User: Which surface does this 77-residue minibinder cover on its target, the SUKH-4 immunity protein of a toxin-antitoxin system from the Streptomyces violaceusniger group?

Target: MFGEDFVRRVPEEHLGGGFSREVRRLLAEVGVPYGLGDMITISSRIVSEGLPTLAEVFGKYEKKAPAGISQLRRFGVLADSILCLNGKSGEVFLLLDEDSGETVLVNSSLDRFLNFLCLLEDARKRPLGGAGVPEDEQEAVLSRLEEIDPEAVDGSHLWRSVARAVL

Starting binder: NSEKRRKLSKKLDELLDIFEKGGFDDPDLQELKKVYIKFAVYGSKSPGENDDFFERFYRKYKKFLEKYRKKKREEFE

Backbone model:
């Protein structure tokens, strides 16, 4: 895991049930970074309030979450869309449409999502040559991401477009 | 299929280049990059409509550019 200076840890008292042992360890012991540039923001409220289910989030606005996503946990945003976590499986999703409940896979596990953030943060903060990260270096990063989580990179264009936007 | 993904990737790179060369202020460019990401995700879920998808977006983008340039001219009044 890259650099531990800017992580948030979720106190055990705010996790409750519904999380596998590995997900609990990652949230409570390892910690999550603040995000990635302007494109990904991890909610600061996970420290004080935990990770609400989408049922709870929609319920605060007197709306019913679609049944297929109601138990996913909101923990941030990516390109202004809700980032969701399956507490049991560790899968990370992006909520594309609140009405239909349509999602796209972000990462096959929370660990891989955190690793992606670290690798992309590392790459985007290297010394600049005035034009950002060169295209061949961007492709090398994307190849490394694909090795880590091929389903996330090959299943949609999400991470390639995020990399292009932040690097 | 890898050929369709490569064609999509090339079209998406062209779109991002258009945004970056559009002369937008940094906050507006970041908002357009968020739109770019969402189009990339949506396009990859419906690859058979990629050419129609980008043509419709391109027309909307040209209209957005006209409004933005008009707004900038009016700020100098």
């Amino acid at each position: 895991m890259f650099g531990e200076d800017f992580v948030r840890r979720v106190p055990e008292e705010h996790l409750g049930g519904g999380f596998s042992r590995e997900v609990r360890r990652l949230l409570a012991e390892v910690g999550v970074p603040y995000g990635l540039g302007d494109m990904i923001t991890i909610s600061s409220r996970i420290v004080s309030e935990g990770l609400p289910t989408l049922a709870e989030v929609f319920g605060k606005y007197e709306k019913k979450a679609p049944a297929g996503i109601s138990q996913l946990r909101r923990f941030g945003v990516l390109a202004d869309s809700i980032l969701c976590l399956n507490g049991k499986s560790g899968e990370v999703f992006l909520l594309l449409d609140e009405d239909s409940g349509e999602t796209v896979l972000v990462n096959s596990s929370l660990d891989r999502f955190l690793n992606f953030l670290c690798l992309l943060e590392d790459a985007r903060k290297r010394p600049l040559g005035g034009a950002g990260v060169p295209e061949d270096e961007q492709e090398a990063v994307l190849s490394r991401l694909e090795e880590i989580d091929p389903e996330a990179v090959d299943g949609s264009h999400l991470w390639r477009s995020v990399a292009r936007a932040v690097l | 299929n890898s050929e369709k993904r490569r064609k999509l990737s090339k079209k998406l790179d062209e779109l991002l280049d258009i945004f970056e060369k559009g002369g937008f202020d940094d906050p507006d460019l970041q908002e357009l990059k968020k739109v770019y990401i969402k189009f990339a995700v949506y396009g990859s879920k419906s690859p058979g409509e990629n050419d129609d998808f980008f043509e419709r977006f391109y027309r909307k983008y040209k209209k957005f550019l006209e409004k933005y340039r008009k707004k900038k001219r009016e700020e100098f009044e």

Model: It covers a largely hydrophobic patch formed by the target's Met39, Ala79, Leu96, Val104, Leu158 and Val162, bordered by Asp80, Glu102, His157, Ser161 and Arg164. The binder's second helix lies across it. All structures and changes in binding described here are predictions, not measurements. Each candidate is compared with the reference, the best design so far.

User: What does the binder edit Ile37→Ser do?

Model: Predicted affinity falls sharply. Ile37 nestles among the target's Met39, Ala79, Ser161 and Val162, whereas the serine candidate cannot be placed reliably. A small polar side chain probably leaves this greasy hollow unfilled.

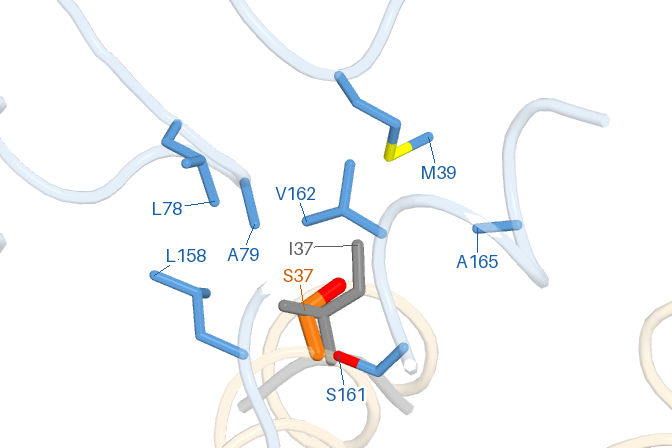
Binder Ile37→Ser near target Met39, Ala79 and Val162, with the old side chain gray, the new one orange and target residues blue. Only one of the repeated predictions is pictured each time, with dashes for its possible hydrogen bonds; the text follows the consensus of the predictions, so the two can differ.

User: And Arg5→Lys with Lys38→Arg?

Model: The candidate comes out behind in the prediction. Arg5 only grazes the target's Asp154 and His157, while Lys38 rests against target Ala79 and hydrogen-bonds to its backbone. Both edits preserve charge, yet the binding position becomes uncertain, and the contacts don't reveal why.

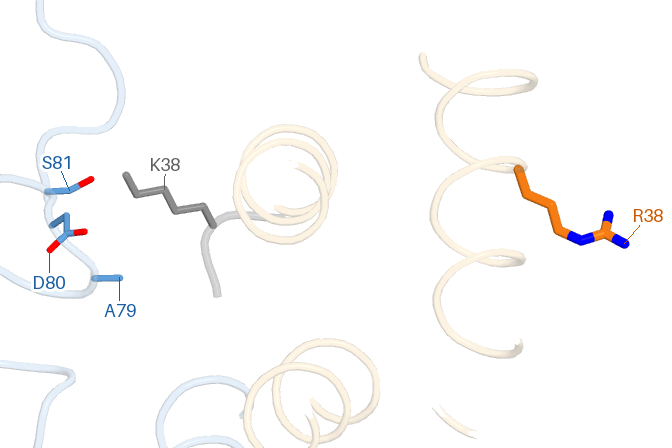
Binder Lys38→Arg beside target Ala79, Asp80 and Ser81.

User: What about Tyr36→Leu and Lys38→Gln?

Model: The modelled interaction gets weaker. Leucine keeps tyrosine's contact with the target's Ser161, but glutamine gives up the hold on target Ala79 and merely brushes Leu96. The binder moves and finds other contacts, including a salt bridge from its Lys33 to target Asp38, which apparently don't compensate.

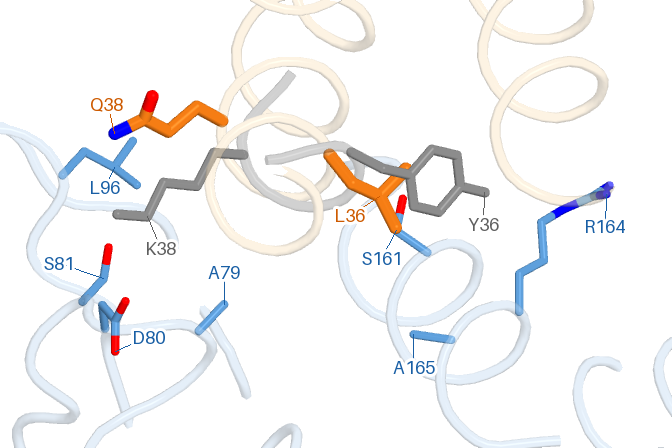
Binder Tyr36→Leu and Lys38→Gln with target Ala79, Leu96 and Ser161.

User: How does Asp13→Tyr with Lys38→Ser fare?

Model: It underperforms badly in silico, with no dependable placement. Tyrosine cannot form Asp13's salt bridge to the target's Arg164, and serine is probably too short to replace Lys38 against target Ala79. Either loss could matter.

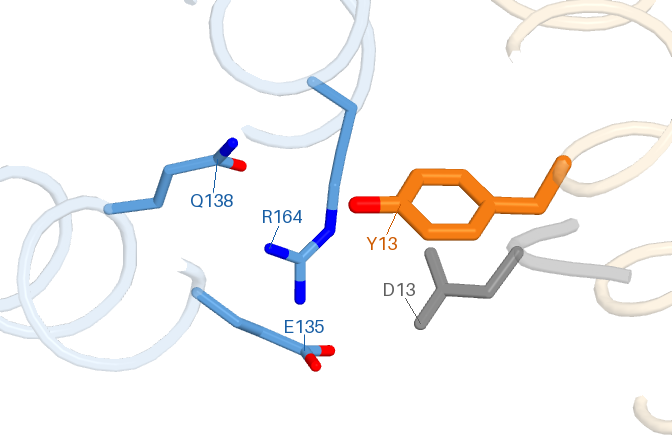
Binder Asp13→Tyr near target Glu135, Gln138 and Arg164.

User: What happens with Lys34→Phe?

Model: Predicted affinity decreases greatly. Lys34 lays its chain along the target's Met39, Ala79 and Asp80 and pairs its charge with that aspartate. With phenylalanine, no convincing complex emerges, which suggests that a nonpolar ring cannot stand in for a flexible, charged side chain here.

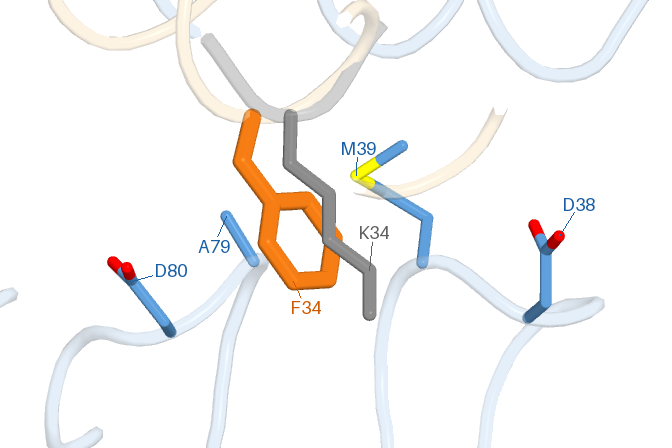
Binder Lys34→Phe beside target Met39, Ala79 and Asp80.

User: And Lys34→Leu together with Lys38→Trp?

Model: This comes out far behind in the prediction, and its position on the target is unresolved. Both lysines sit by the target's Ala79–Asp80 loop. Hydrophobic replacements remove their positive charges, plausibly leaving that acidic edge poorly matched.

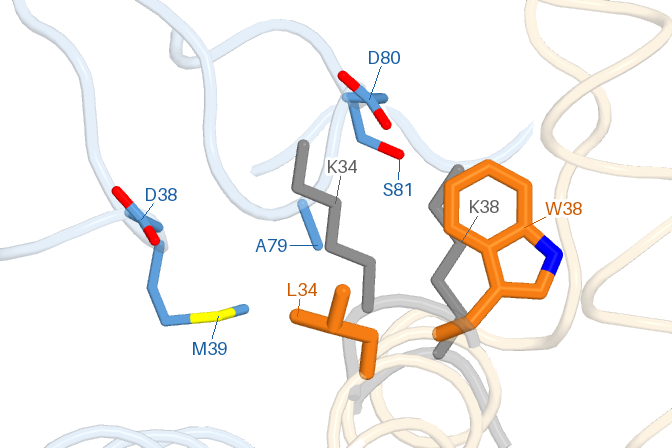
Binder Lys34→Leu and Lys38→Trp around target Ala79, Asp80 and Ser81.

User: How about Lys34→Tyr with Tyr36→Asn?

Model: The modelled interaction gets much weaker, and no trustworthy arrangement appears. Tyrosine offers a hydroxyl but no charge for the target's Asp80, while asparagine has less surface than Tyr36 to lay against target Ser161. Their separate effects are unknown.

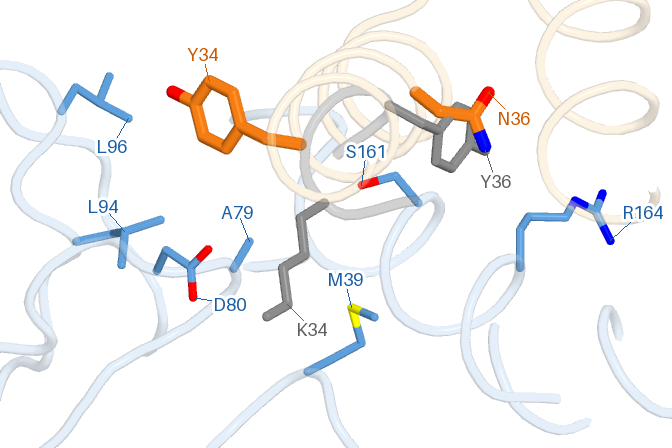
Binder Lys34→Tyr and Tyr36→Asn with target Ala79, Asp80 and Ser161.

User: What does Gln30→Val do?

Model: Predicted affinity rises. Gln30 only skims the target's Asp38 and Met39, whereas valine sits against Asp38. The binder resettles, gaining a salt bridge from its Asp25 to target Arg124 and losing the contact of its Ser44 with target Ser156. The compact side chain may allow a closer fit. This candidate becomes the reference.

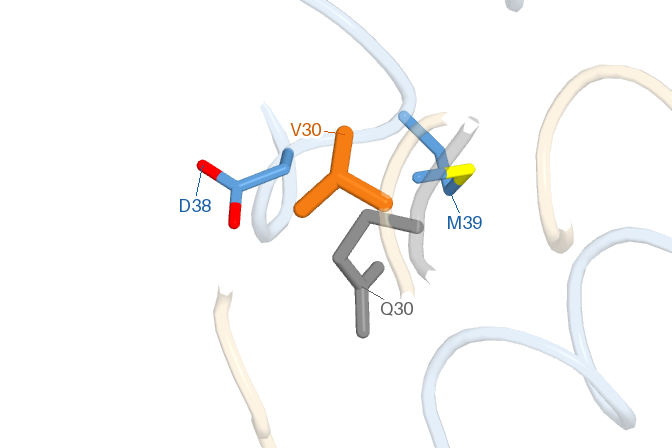
Binder Gln30→Val beside target Asp38 and Met39.

User: From there, what about Asp25→Leu and Lys34→Tyr?

Model: Predicted affinity drops steeply, leaving the binder without a reliable position. The edits remove the charges that pair with the target's Arg124 and Asp80, respectively. That fits the earlier results at binder position 34, though the lost aspartate may contribute.

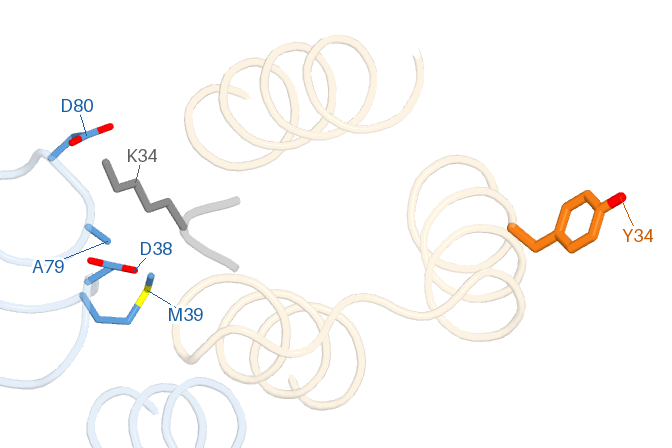
Binder Lys34→Tyr near target Met39, Ala79 and Asp80.

User: And Tyr36→Trp with Val41→Thr?

Model: The pair underperforms by a wide margin in silico, and its placement is doubtful. Tyr36 lies against the target's Ser161 and Arg164, and Val41 against its Leu96 and Leu158. Threonine would put a hydroxyl among those leucines, and tryptophan may be too bulky, but neither is tested alone.

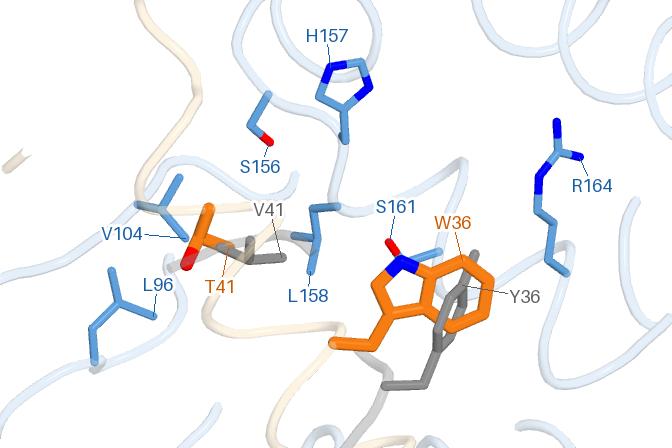
Binder Tyr36→Trp and Val41→Thr with target Leu96, Leu158, Ser161 and Arg164.

User: What comes of Glu3→Ala and Tyr68→Met?

Model: The modelled interaction gets stronger. Neither position holds a lasting contact with the target before or after, so the contacts offer no direct explanation. As the binder repositions, its Asn1, Lys4 and Lys38 gain polar links to the target's Glu102, Asp97 and Asp80, respectively, while others go, including binder Asp25's bridge to target Arg124. Both edits enter the reference.

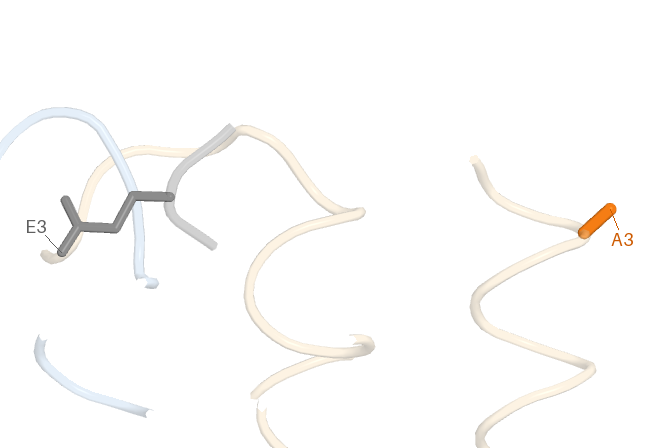
Binder Glu3→Ala, with no target residue close enough to be drawn.

User: How do Tyr61→Glu and Lys62→Arg fare?

Model: Predicted affinity decreases markedly. Binder position 61 loses a faint touch on the target's Ala165, and Arg62 gains one on target Glu135. The binder also moves, breaking its Lys38 bridge to target Asp80. Such light contacts explain little; perhaps Tyr61 supports the binder's own fold.

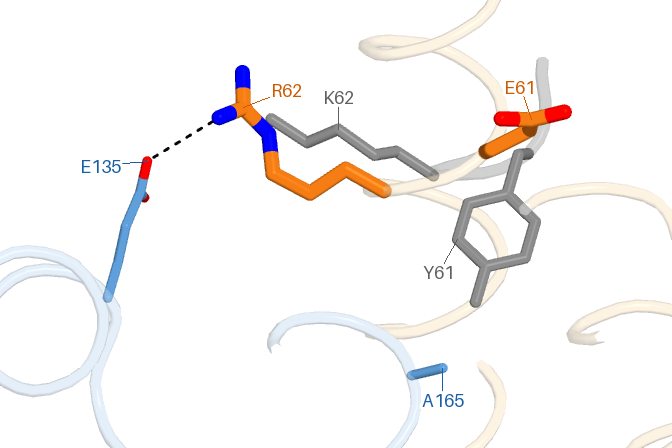
Binder Tyr61→Glu and Lys62→Arg near target Glu135 and Ala165.

User: What about Tyr42→Arg with Phe57→Tyr?

Model: The candidate comes out behind in the prediction. Tyr42's ring rests on the target's Leu96, whereas arginine hydrogen-bonds to that residue's backbone. Position 57 stays clear of the target. Despite new contacts elsewhere, including binder Glu55 with target Arg164, the ring may be the better partner for leucine.

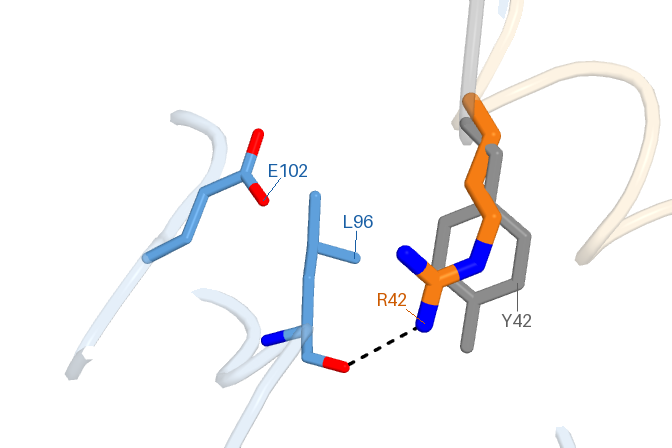
Binder Tyr42→Arg beside target Leu96 and Glu102.

User: And Lys34→Arg with Phe54→Tyr?

Model: This candidate outperforms the reference in silico. Arg34 trades lysine's packing and salt bridge for a hydrogen bond to the backbone of the target's Asp80. Tyr54 keeps phenylalanine's contact with target His157, reaches Arg160, and hydrogen-bonds to Ser161 and Arg164, as its added hydroxyl allows. The binder also adjusts, bringing its Val30 against target Asp80 and its Lys33 against target Ala79. The credit can't be divided, and both edits are carried forward.

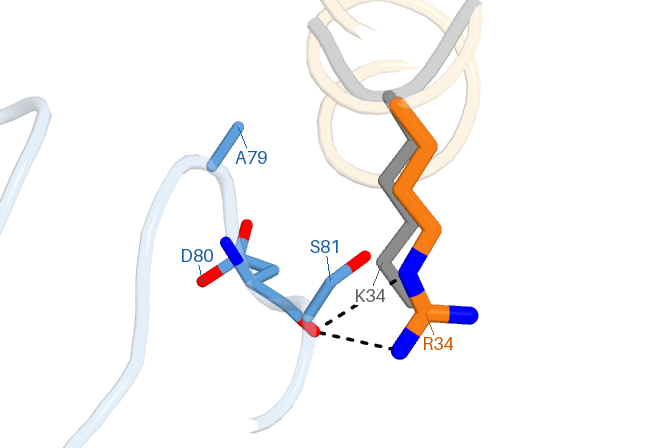
Binder Lys34→Arg beside target Ala79, Asp80 and Ser81.

User: What happens with Arg34→Lys and Leu65→Met?

Model: Predicted affinity falls a long way. Lysine recovers its salt bridge to the target's Asp80, but binder Val30 and Lys33 lose their new resting places, and binder Glu31 comes near Asp80, where like charges repel. Arginine may favor a better seating, although Leu65→Met, away from the interface, could also be responsible.

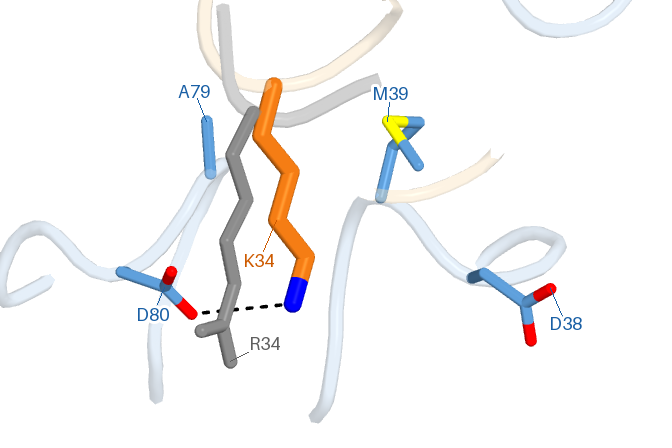
Binder Arg34→Lys with target Met39, Ala79 and Asp80.

User: How about Tyr36→Phe and Tyr42→Arg?

Model: The modelled interaction gets far weaker. Phenylalanine still touches the target's Ser161 but lacks the hydroxyl to bond with its backbone. Arg42 retains contact with target Leu96 and bonds to its backbone, yet loses the packing and hydrogen bond Tyr42 makes with target Glu102 in this reference. The binder shifts too. Both tyrosines plausibly help by combining a ring with a polar tip.

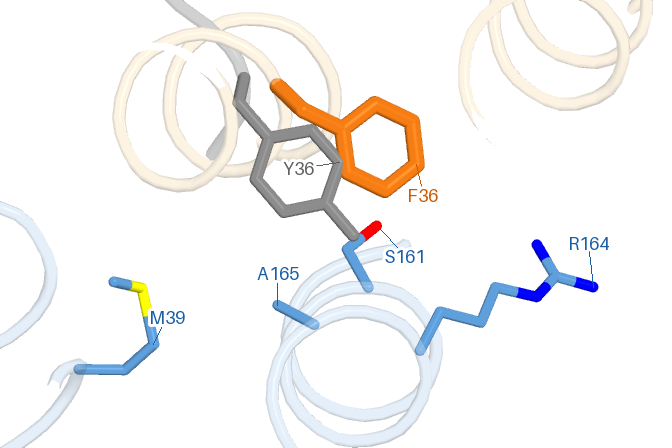
Binder Tyr36→Phe near target Ser161, Arg164 and Ala165.

User: What do Arg34→Leu and Lys45→Ser do?

Model: Predicted affinity decreases sharply, and the complex becomes uncertain. Leucine cannot make Arg34's side-chain hydrogen bond to the target's Asp80 backbone. Serine removes a positive charge near target Arg160, which might relieve repulsion, but is probably too short to replace Lys45 against target His157.

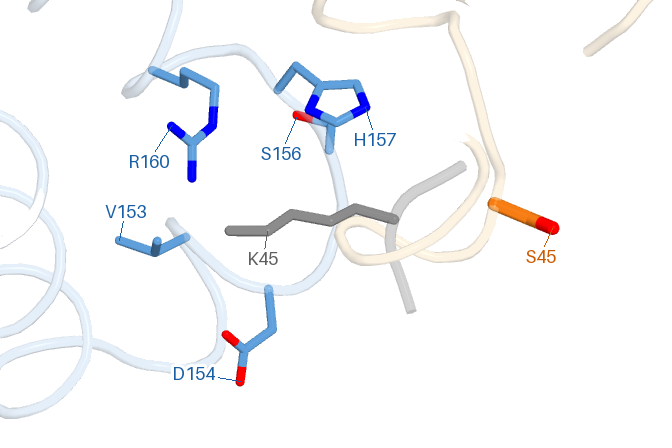
Binder Lys45→Ser near target Ser156, His157 and Arg160.

User: And Tyr61→Glu with Leu65→Met?

Model: The candidate lands far behind in the prediction. Neither position makes sustained contact with the target, yet the binder moves, and its Val30 and Lys33 lose their hold on the target's Ala79–Asp80 loop. Disturbed packing within the binder is possible. Each edit also appears in another losing pair, so neither is singled out.

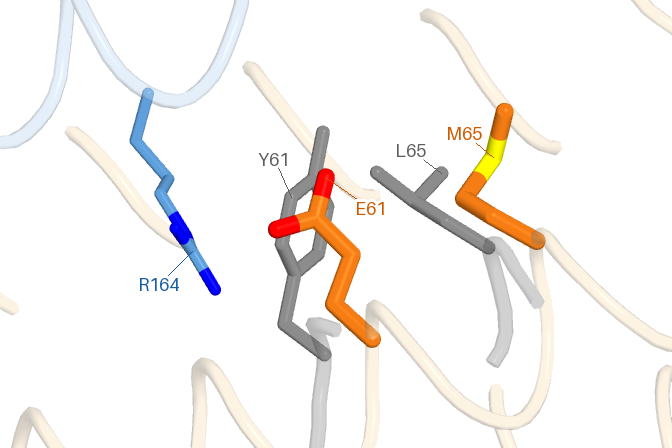
Binder Tyr61→Glu and Leu65→Met with target Arg164.

User: Which design is best overall?

Model: The one carrying Glu3→Ala, Gln30→Val, Lys34→Arg, Phe54→Tyr and Tyr68→Met. It comes out far ahead of the start in the prediction, with a confidently modelled interface.

Its sequence: NSAKRRKLSKKLDELLDIFEKGGFDDPDLVELKRVYIKFAVYGSKSPGENDDFYERFYRKYKKFLEKMRKKKREEFE

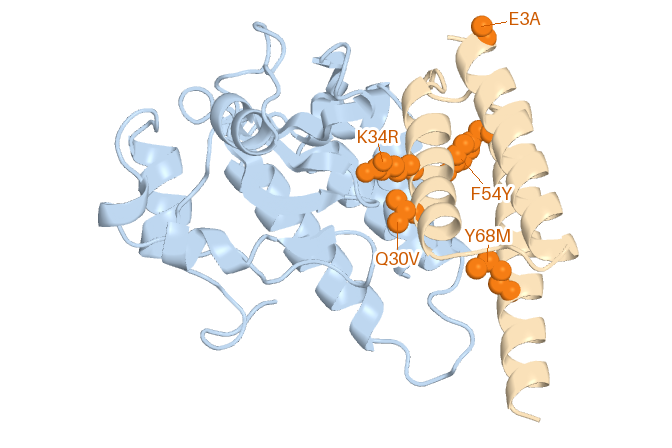
The whole final complex, with the target pale blue, the binder pale orange and side chains that differ from the start as orange spheres.

User: So what does this target want from a binder?

Model: The predictions favor a hydrophobic center on the binder's second helix: Ile37 against the target's Met39, Leu78, Ala79 and Leu158, and Val41 against its Leu96, Val104 and Leu158.

At the target's Ala79–Asp80 loop, they favor a compact valine at binder position 30 and long, positive side chains nearby: Lys33 for a salt bridge and Arg34 for a backbone hydrogen bond. Binder Lys38 reaches target Leu96, and every candidate replacing it fares worse, though always with a second edit.

Around the center, the favored design uses tyrosines that both pack and hydrogen-bond: Tyr36 with target Ser161, Tyr42 with target Leu96 and Glu102, and Tyr54 along the target helix from His157 to Arg164. Binder Lys4 and Glu55 supply opposite charges for target Glu102 and Arg164.

The predictions argue most directly against a small polar residue at binder position 37 and an uncharged one at 34. Less certainly, since the edits come in pairs, they discourage a polar residue at 41, replacing Tyr36 or Tyr42, and changing Tyr61 or Leu65, even though those last two sit away from the interface.